Side-chain replacements in a nanobody against a DUF4136 protein

The target is a DUF4136 domain-containing protein from Pseudomonadota. Its site combines a helical stretch, bearing both charged and hydrophobic side chains, with neighbouring loops.

Target sequence: MLLAPAAVAHSPWGQYTVYRQKHLLILSSKTDPDSYPYSEVLVDAINREEPRAKARAARAKNIDRCYNLILTNQMQFMLLPRQTTNAMRENTGQFSDREALPIKTMYEFGNLVLSVRSDMEDNIVRVVTYSILEQLDKLPNASNPEEMLKIDSVHGESLTAIRKFLAEHRKS

Starting nanobody (VHH) sequence: EVQLVESGGGLVQPGRSLTLSCAASGFTVSDSLMGWYRQAPGKQRELVAAIVRDSTAYADSVKGRFTISRDNAKNSIYLQMNSLRPEDTALYYCAAYKLGEDADYWGQGTQVTVSS

Backbone model:
Amino acid sequence: MLLAPAAVAHSPWGQYTVYRQKHLLILSSKTDPDSYPYSEVLVDAINREEPRAKARAARAKNIDRCYNLILTNQMQFMLLPRQTTNAMRENTGQFSDREALPIKTMYEFGNLVLSVRSDMEDNIVRVVTYSILEQLDKLPNASNPEEMLKIDSVHGESLTAIRKFLAEHRKS
Amino acid sequence: EVQLVESGGGLVQPGRSLTLSCAASGFTVSDSLMGWYRQAPGKQRELVAAIVRDSTAYADSVKGRFTISRDNAKNSIYLQMNSLRPEDTALYYCAAYKLGEDADYWGQGTQVTVSS
């Protein structure tokens, strides 16, 4: 891939590690038996393509804690079941009397949804999404990239990465 | 030299169980992302189960029926397959993805056939 010295000076991870966390943390809940184990597989896949992310799985004691950590911007990436994620984003169901979370979908893996705060840096969203796309064969239930284009909640920079991936893989 | 050797496949009736084994040499399974893949005739290969450290992930089609596990002392991983269905018929492969390496490692596969 690109190894030019000038390109390294504009790495998105330099600013990320200064202003947010040392590691890209993907939050899940202890009360959901599927999301945390999956998140360990997911961060391993991300790190194979983007080792500078130094991604790690994180988990909170329950769904309410996950909600609060994302709402207060203490965490920015979350992996949870679709129904729960939709309820948080749309303030429905168990969250109907709470503030809607400002999150967008990055990618889906069967019933599990990777989401990110809307104010996450565009280049981070794009790079992380692309790293997932390069590792789809190591991610159980990973959605077909073309099907992701049909989902209204997908982050704009994730769509950009998906379209780039599809264009590059159609030329072969 | 890395080797992955699968075993435990066979012909079984629907509703029965099988345990697949994958013995690894040339690397340590505890340091790797490991997975079980399957490929049915005329179908694309699919990942059915993955394990890294003590965490596991499953394809929806096998969740609740299959269990992946690891034995570090035997440097092996296993796939316990319960409540087998005809659609589980496939050649099952063990694969390893060592952290920090570009190459993926594959076994030769073991056949599982679920039929009356």

All structures and binding effects here are computed, so experiments might show otherwise. Residues are numbered sequentially along each chain, not by an antibody scheme. The helical part of the site runs from target D34 to R48, and the main loop from target D137 to N141. Each mutant is made from, and compared with, the working design, meaning the best design so far.

1. D104F replaces a CDR3 aspartate that forms salt bridges with target R48 and K138 and lies near the like-charged target D137. Predicted binding deteriorates versus the working design. The mutant cannot be placed reliably on the target, but losing an acid between basic side chains is a plausible cause.

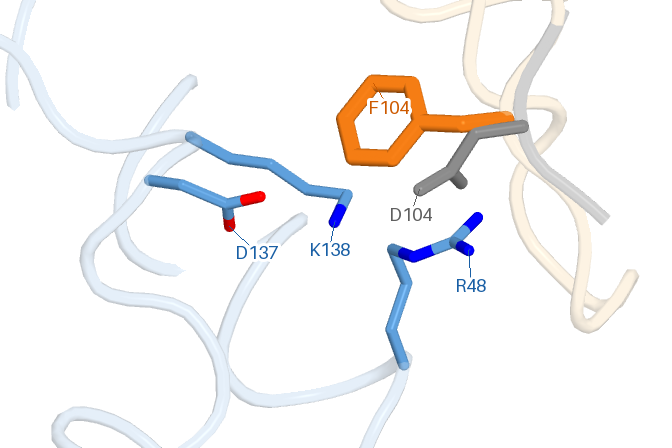
D104F overlaid on the earlier pose, with the old side chain gray, the new one orange, and target R48, D137 and K138 blue. Throughout, dashed lines are the polar contacts of just the one model drawn; only those that persist from model to model count as bonds in the text.

2. A57G+Y97F alters a CDR2 alanine resting against target Y38 and P140 and a CDR3 tyrosine resting against target K138. The computed verdict is weaker binding. No dependable complex emerges, and this mutant alone cannot separate the loss of the methyl from that of the hydroxyl.

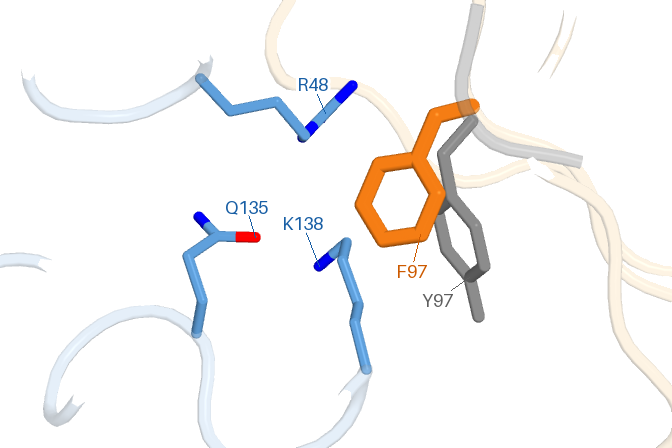
Y97F overlaid on the earlier pose, with target R48, Q135 and K138.

3. A57G alone removes the methyl that meets target Y38 and P140. It yields a far looser predicted binder, so this replacement could account for the preceding loss. The binding geometry is uncertain; glycine probably leaves a hydrophobic gap and makes the backbone more mobile.

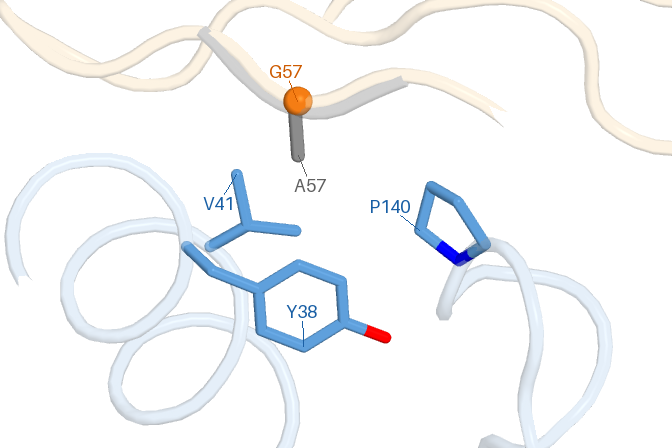
A57G overlaid on the earlier pose, with target Y38, V41 and P140.

4. S55V changes a CDR2 serine lying against target P37 and E40. The modelled outcome is a large loss of engagement. With no trustworthy placement, one can only infer that a branched, nonpolar side chain fits poorly so close to the helix.

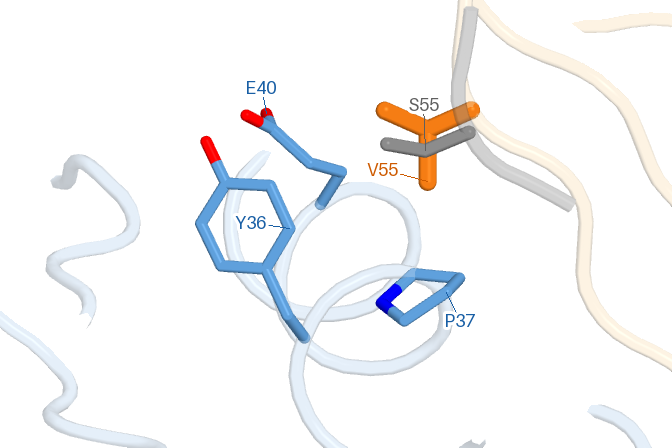
S55V with target Y36, P37 and E40.

5. L99R replaces a CDR3 leucine that has no lasting contact with the target. Predicted binding improves greatly, and the mutant becomes the working design. The arginine only grazes target R48, so its contacts do not explain the gain. Longer-range attraction to target D44 is one possibility.

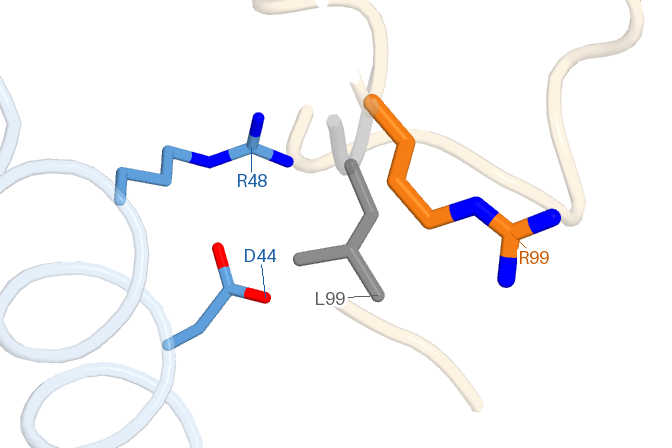
L99R with target D44 and R48.

6. A50L enlarges a CDR2 alanine that touches target P140 in the working design. The predicted verdict is worse binding. Leucine keeps that contact and also reaches target K138, but its bulk may disturb the fit of neighbouring residues against the loop.

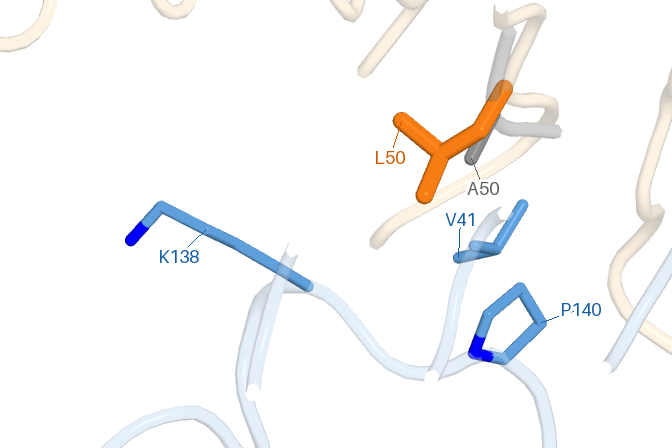
A50L with target V41, K138 and P140.

7. K98P replaces a CDR3 lysine whose backbone hydrogen-bonds to target R48. It yields a tighter binder in the prediction and is carried forward. Proline makes only marginal contact with target R48 at this stage, so the benefit may come from holding CDR3 in a suitable shape.

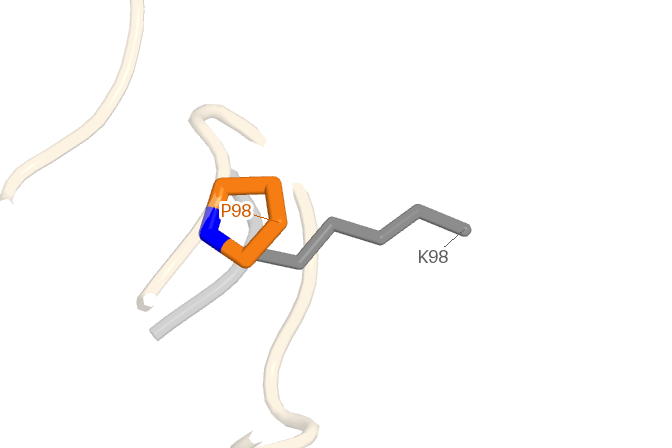
The K98P replacement in the binder.

8. R53N changes the CDR2 arginine that forms a salt bridge with target E40. The computed outcome is a large loss of binding. The shorter, neutral asparagine scarcely reaches target E40, suggesting that this design depends on the charge pair.

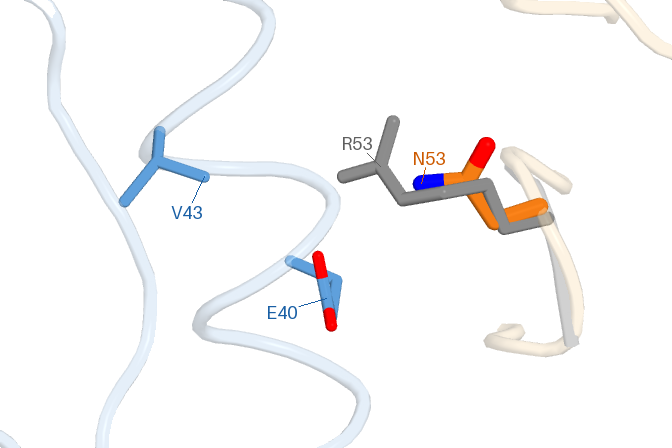
R53N with target E40 and V43.

9. A57Y puts an aromatic ring where alanine meets target Y38 and P140. Predicted binding deteriorates sharply. The mutant has no well-defined position on the target, probably because a space suited to a methyl cannot accept tyrosine.

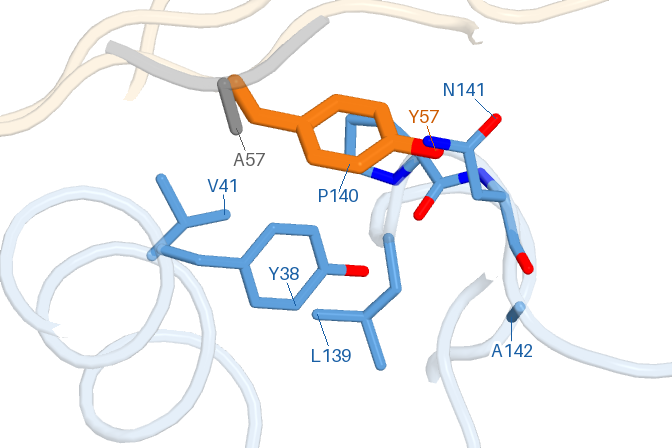
A57Y overlaid on the earlier pose, with target Y38, V41 and L139 through A142.

10. E101G removes the side chain of a CDR3 glutamate whose backbone hydrogen-bonds to target R48. The modelled verdict is steady binding, and the working design keeps its glutamate. Glycine has no persistent target contact, which suggests that neither the acid nor that bond is essential here.

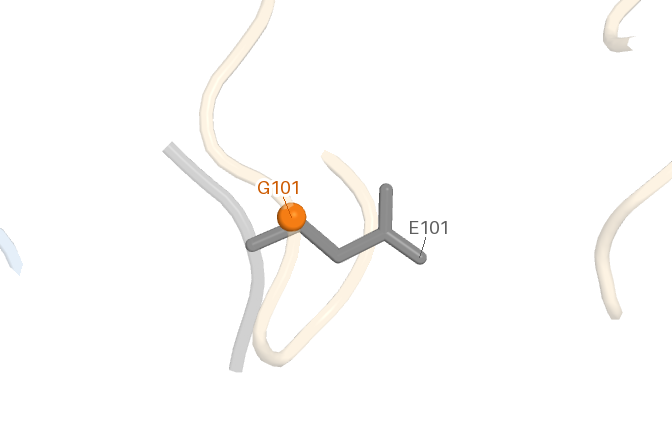
The E101G replacement in the binder.

11. L33F+S55R changes a CDR1 leucine touching target K138 and the serine beside target P37 and E40. The pair yields a much looser predicted binder. Phenylalanine still meets target K138. The new arginine forms a salt bridge with target E40, while binder R53 loses its own bridge and binder V52 its contact with that glutamate. Binder A57 and K63 gain contacts with target V41 and D34, respectively. Competition between the arginines may explain the loss, although neither replacement is isolated.

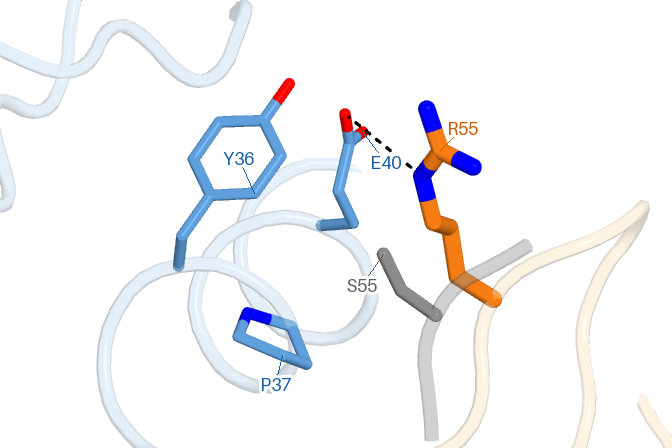
S55R with target Y36, P37 and E40.

12. P98Q replaces the CDR3 proline that lightly brushes target R48. The expected outcome is a large loss of engagement. Glutamine touches target R48 just as lightly, but the surrounding contacts shift: binder Y97 loses its backbone hydrogen bond to that arginine, binder D102 gains one, and binder D104 gains a salt bridge to it. This rearrangement supports the idea that proline acts through loop shape.

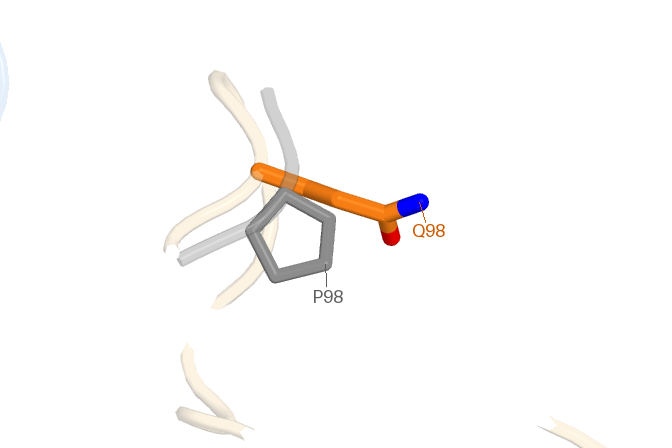
The P98Q replacement in the binder.

13. S55A+D104Q alters the serine against target P37 and E40 and the CDR3 aspartate, which now sits near target D137 without a salt bridge. Computed binding falls far below that of the working design. Alanine keeps the serine's contacts, glutamine touches and hydrogen-bonds to target K138, and binder A57 gains contact with target V41. These contacts do not explain the loss, which could reflect the missing hydroxyl, the missing charge or both.

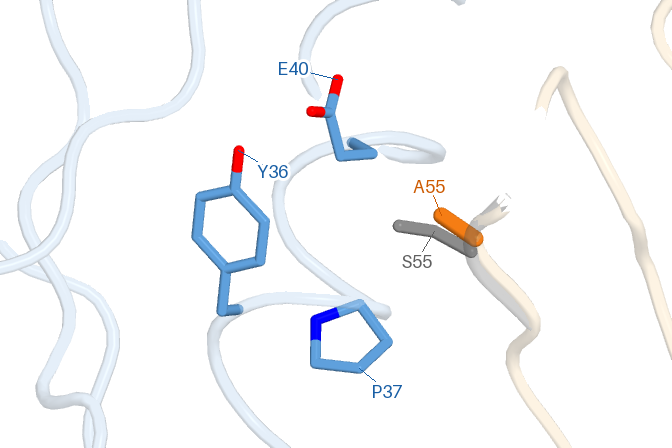
S55A with target Y36, P37 and E40.

14. E101T+D102T replaces adjacent CDR3 acids, the first hydrogen-bonded through its backbone to target R48, the second without a stable contact. The predicted verdict is improved binding, and both threonines enter the working design. Each makes a backbone hydrogen bond to target R48, and binder D104 regains its salt bridge there. A less acidic loop may settle better around the arginine, though neither replacement can take the credit alone.

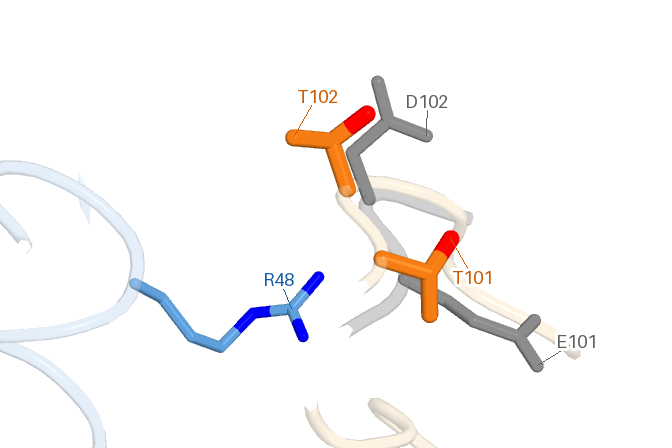
E101T+D102T with target R48.

15. R53N is now applied to the threonine-bearing design, where the arginine forms salt bridges with target E40 and D44. It yields a binder predicted to be about equivalent, and the working design retains arginine. Asparagine hydrogen-bonds to target E40, while binder R99 gains a salt bridge with target D44. This compensation may be why a replacement that is costly in mutant 8 is tolerated here.

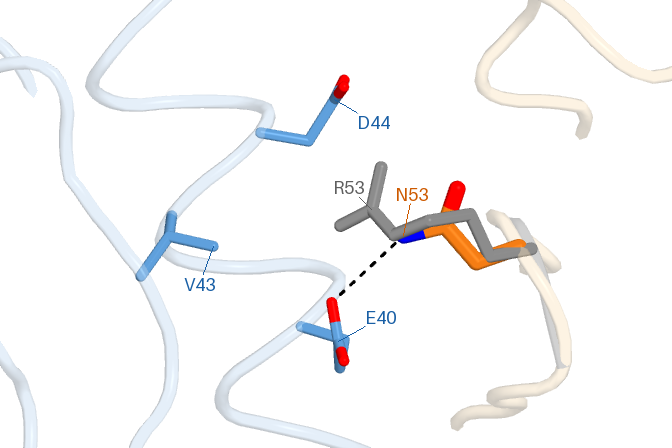
R53N with target E40, V43 and D44.

16. A57I places a branched side chain at the alanine facing target Y38 and P140. The modelled outcome is a large drop in binding. Isoleucine keeps those contacts and adds target P37 and V41, and binder L33 also reaches target V41. However, binder L47 loses target L139 and binder A50 loses target V41. Taken with glycine and tyrosine, this suggests that alanine's size lets the surrounding surface seat properly.

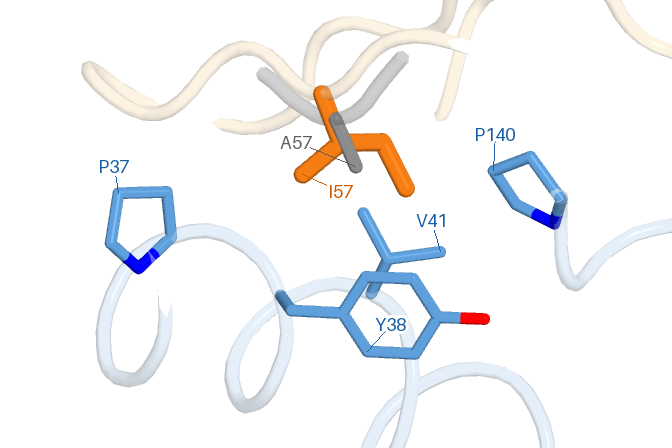
A57I with target P37, Y38, V41 and P140.

17. S55I enlarges the serine next to target P37 and E40. Predicted binding deteriorates steeply. Isoleucine preserves the local contacts, but binder A50, V52 and A57 lose theirs with target V41, E40 and Y38, respectively. The added bulk probably pushes CDR2 away from the helix, consistent with the valine result.

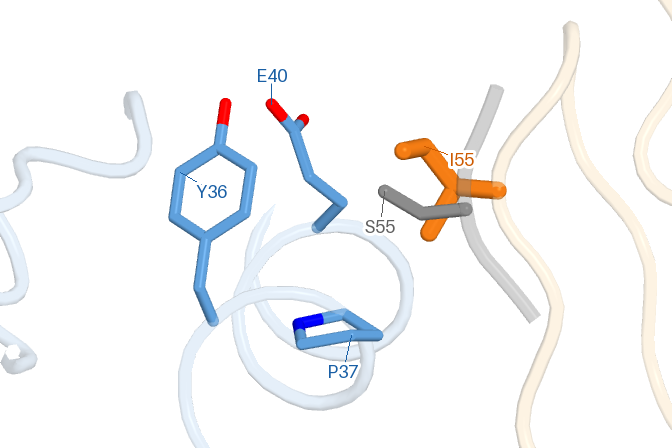
S55I with target Y36, P37 and E40.

18. T101D returns an acid to CDR3, where threonine's backbone hydrogen-bonds to target R48. The computed verdict is essentially unchanged binding, so threonine stays. Aspartate makes the same backbone bond. As with glycine earlier, the side chain at this position appears to matter little.

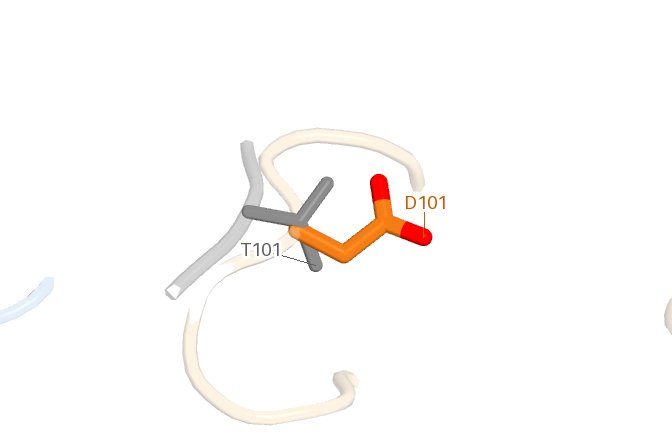
The T101D replacement in the binder.

The best design overall is mutant 14, which carries K98P+L99R+E101T+D102T. It is predicted to bind far better than the start, and its interface is modelled with confidence.

Final sequence: EVQLVESGGGLVQPGRSLTLSCAASGFTVSDSLMGWYRQAPGKQRELVAAIVRDSTAYADSVKGRFTISRDNAKNSIYLQMNSLRPEDTALYYCAAYPRGTTADYWGQGTQVTVSS

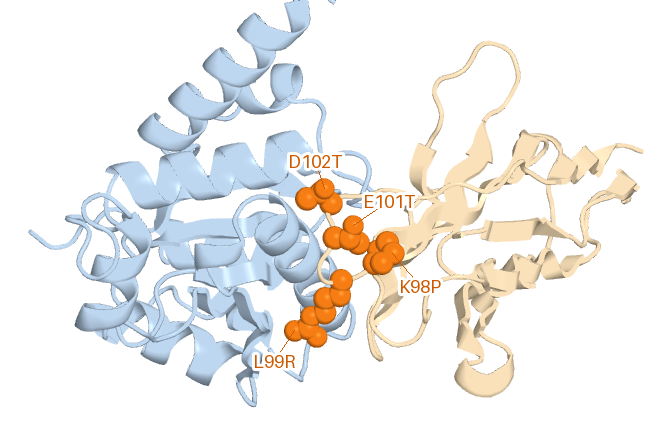
The final complex, with the target pale blue, the binder pale orange, and side chains that differ from the start as orange spheres.

Against this target, the predictions favor small CDR2 side chains where the helix meets the loop: A50 against target V41 and P140, S55 against target P37 and E40, and A57 against target Y38 and P140. Added bulk at these positions is best avoided even when it adds contacts, as is glycine at binder position 57. The acidic target pair E40 and D44 appears to want a positive partner, supplied by binder R53, although binder R99 may partly substitute in the final CDR3 setting.

Around target R48, the predictions favor a CDR3 that offers backbone hydrogen bonds, with proline at 98, arginine at 99 and threonines at 101 and 102, of which 101 is permissive. Binder D104 is best kept acidic, facing target R48 and K138. The rest of the modelled interface is not probed by single replacements. It uses binder L33, L47 and Y97 against target K138, binder V52 against the helix, hydrogen bonds from binder Y37 to target D137 and from binder Y58 and D60 to target N141, and a salt bridge from binder K63 to target D34.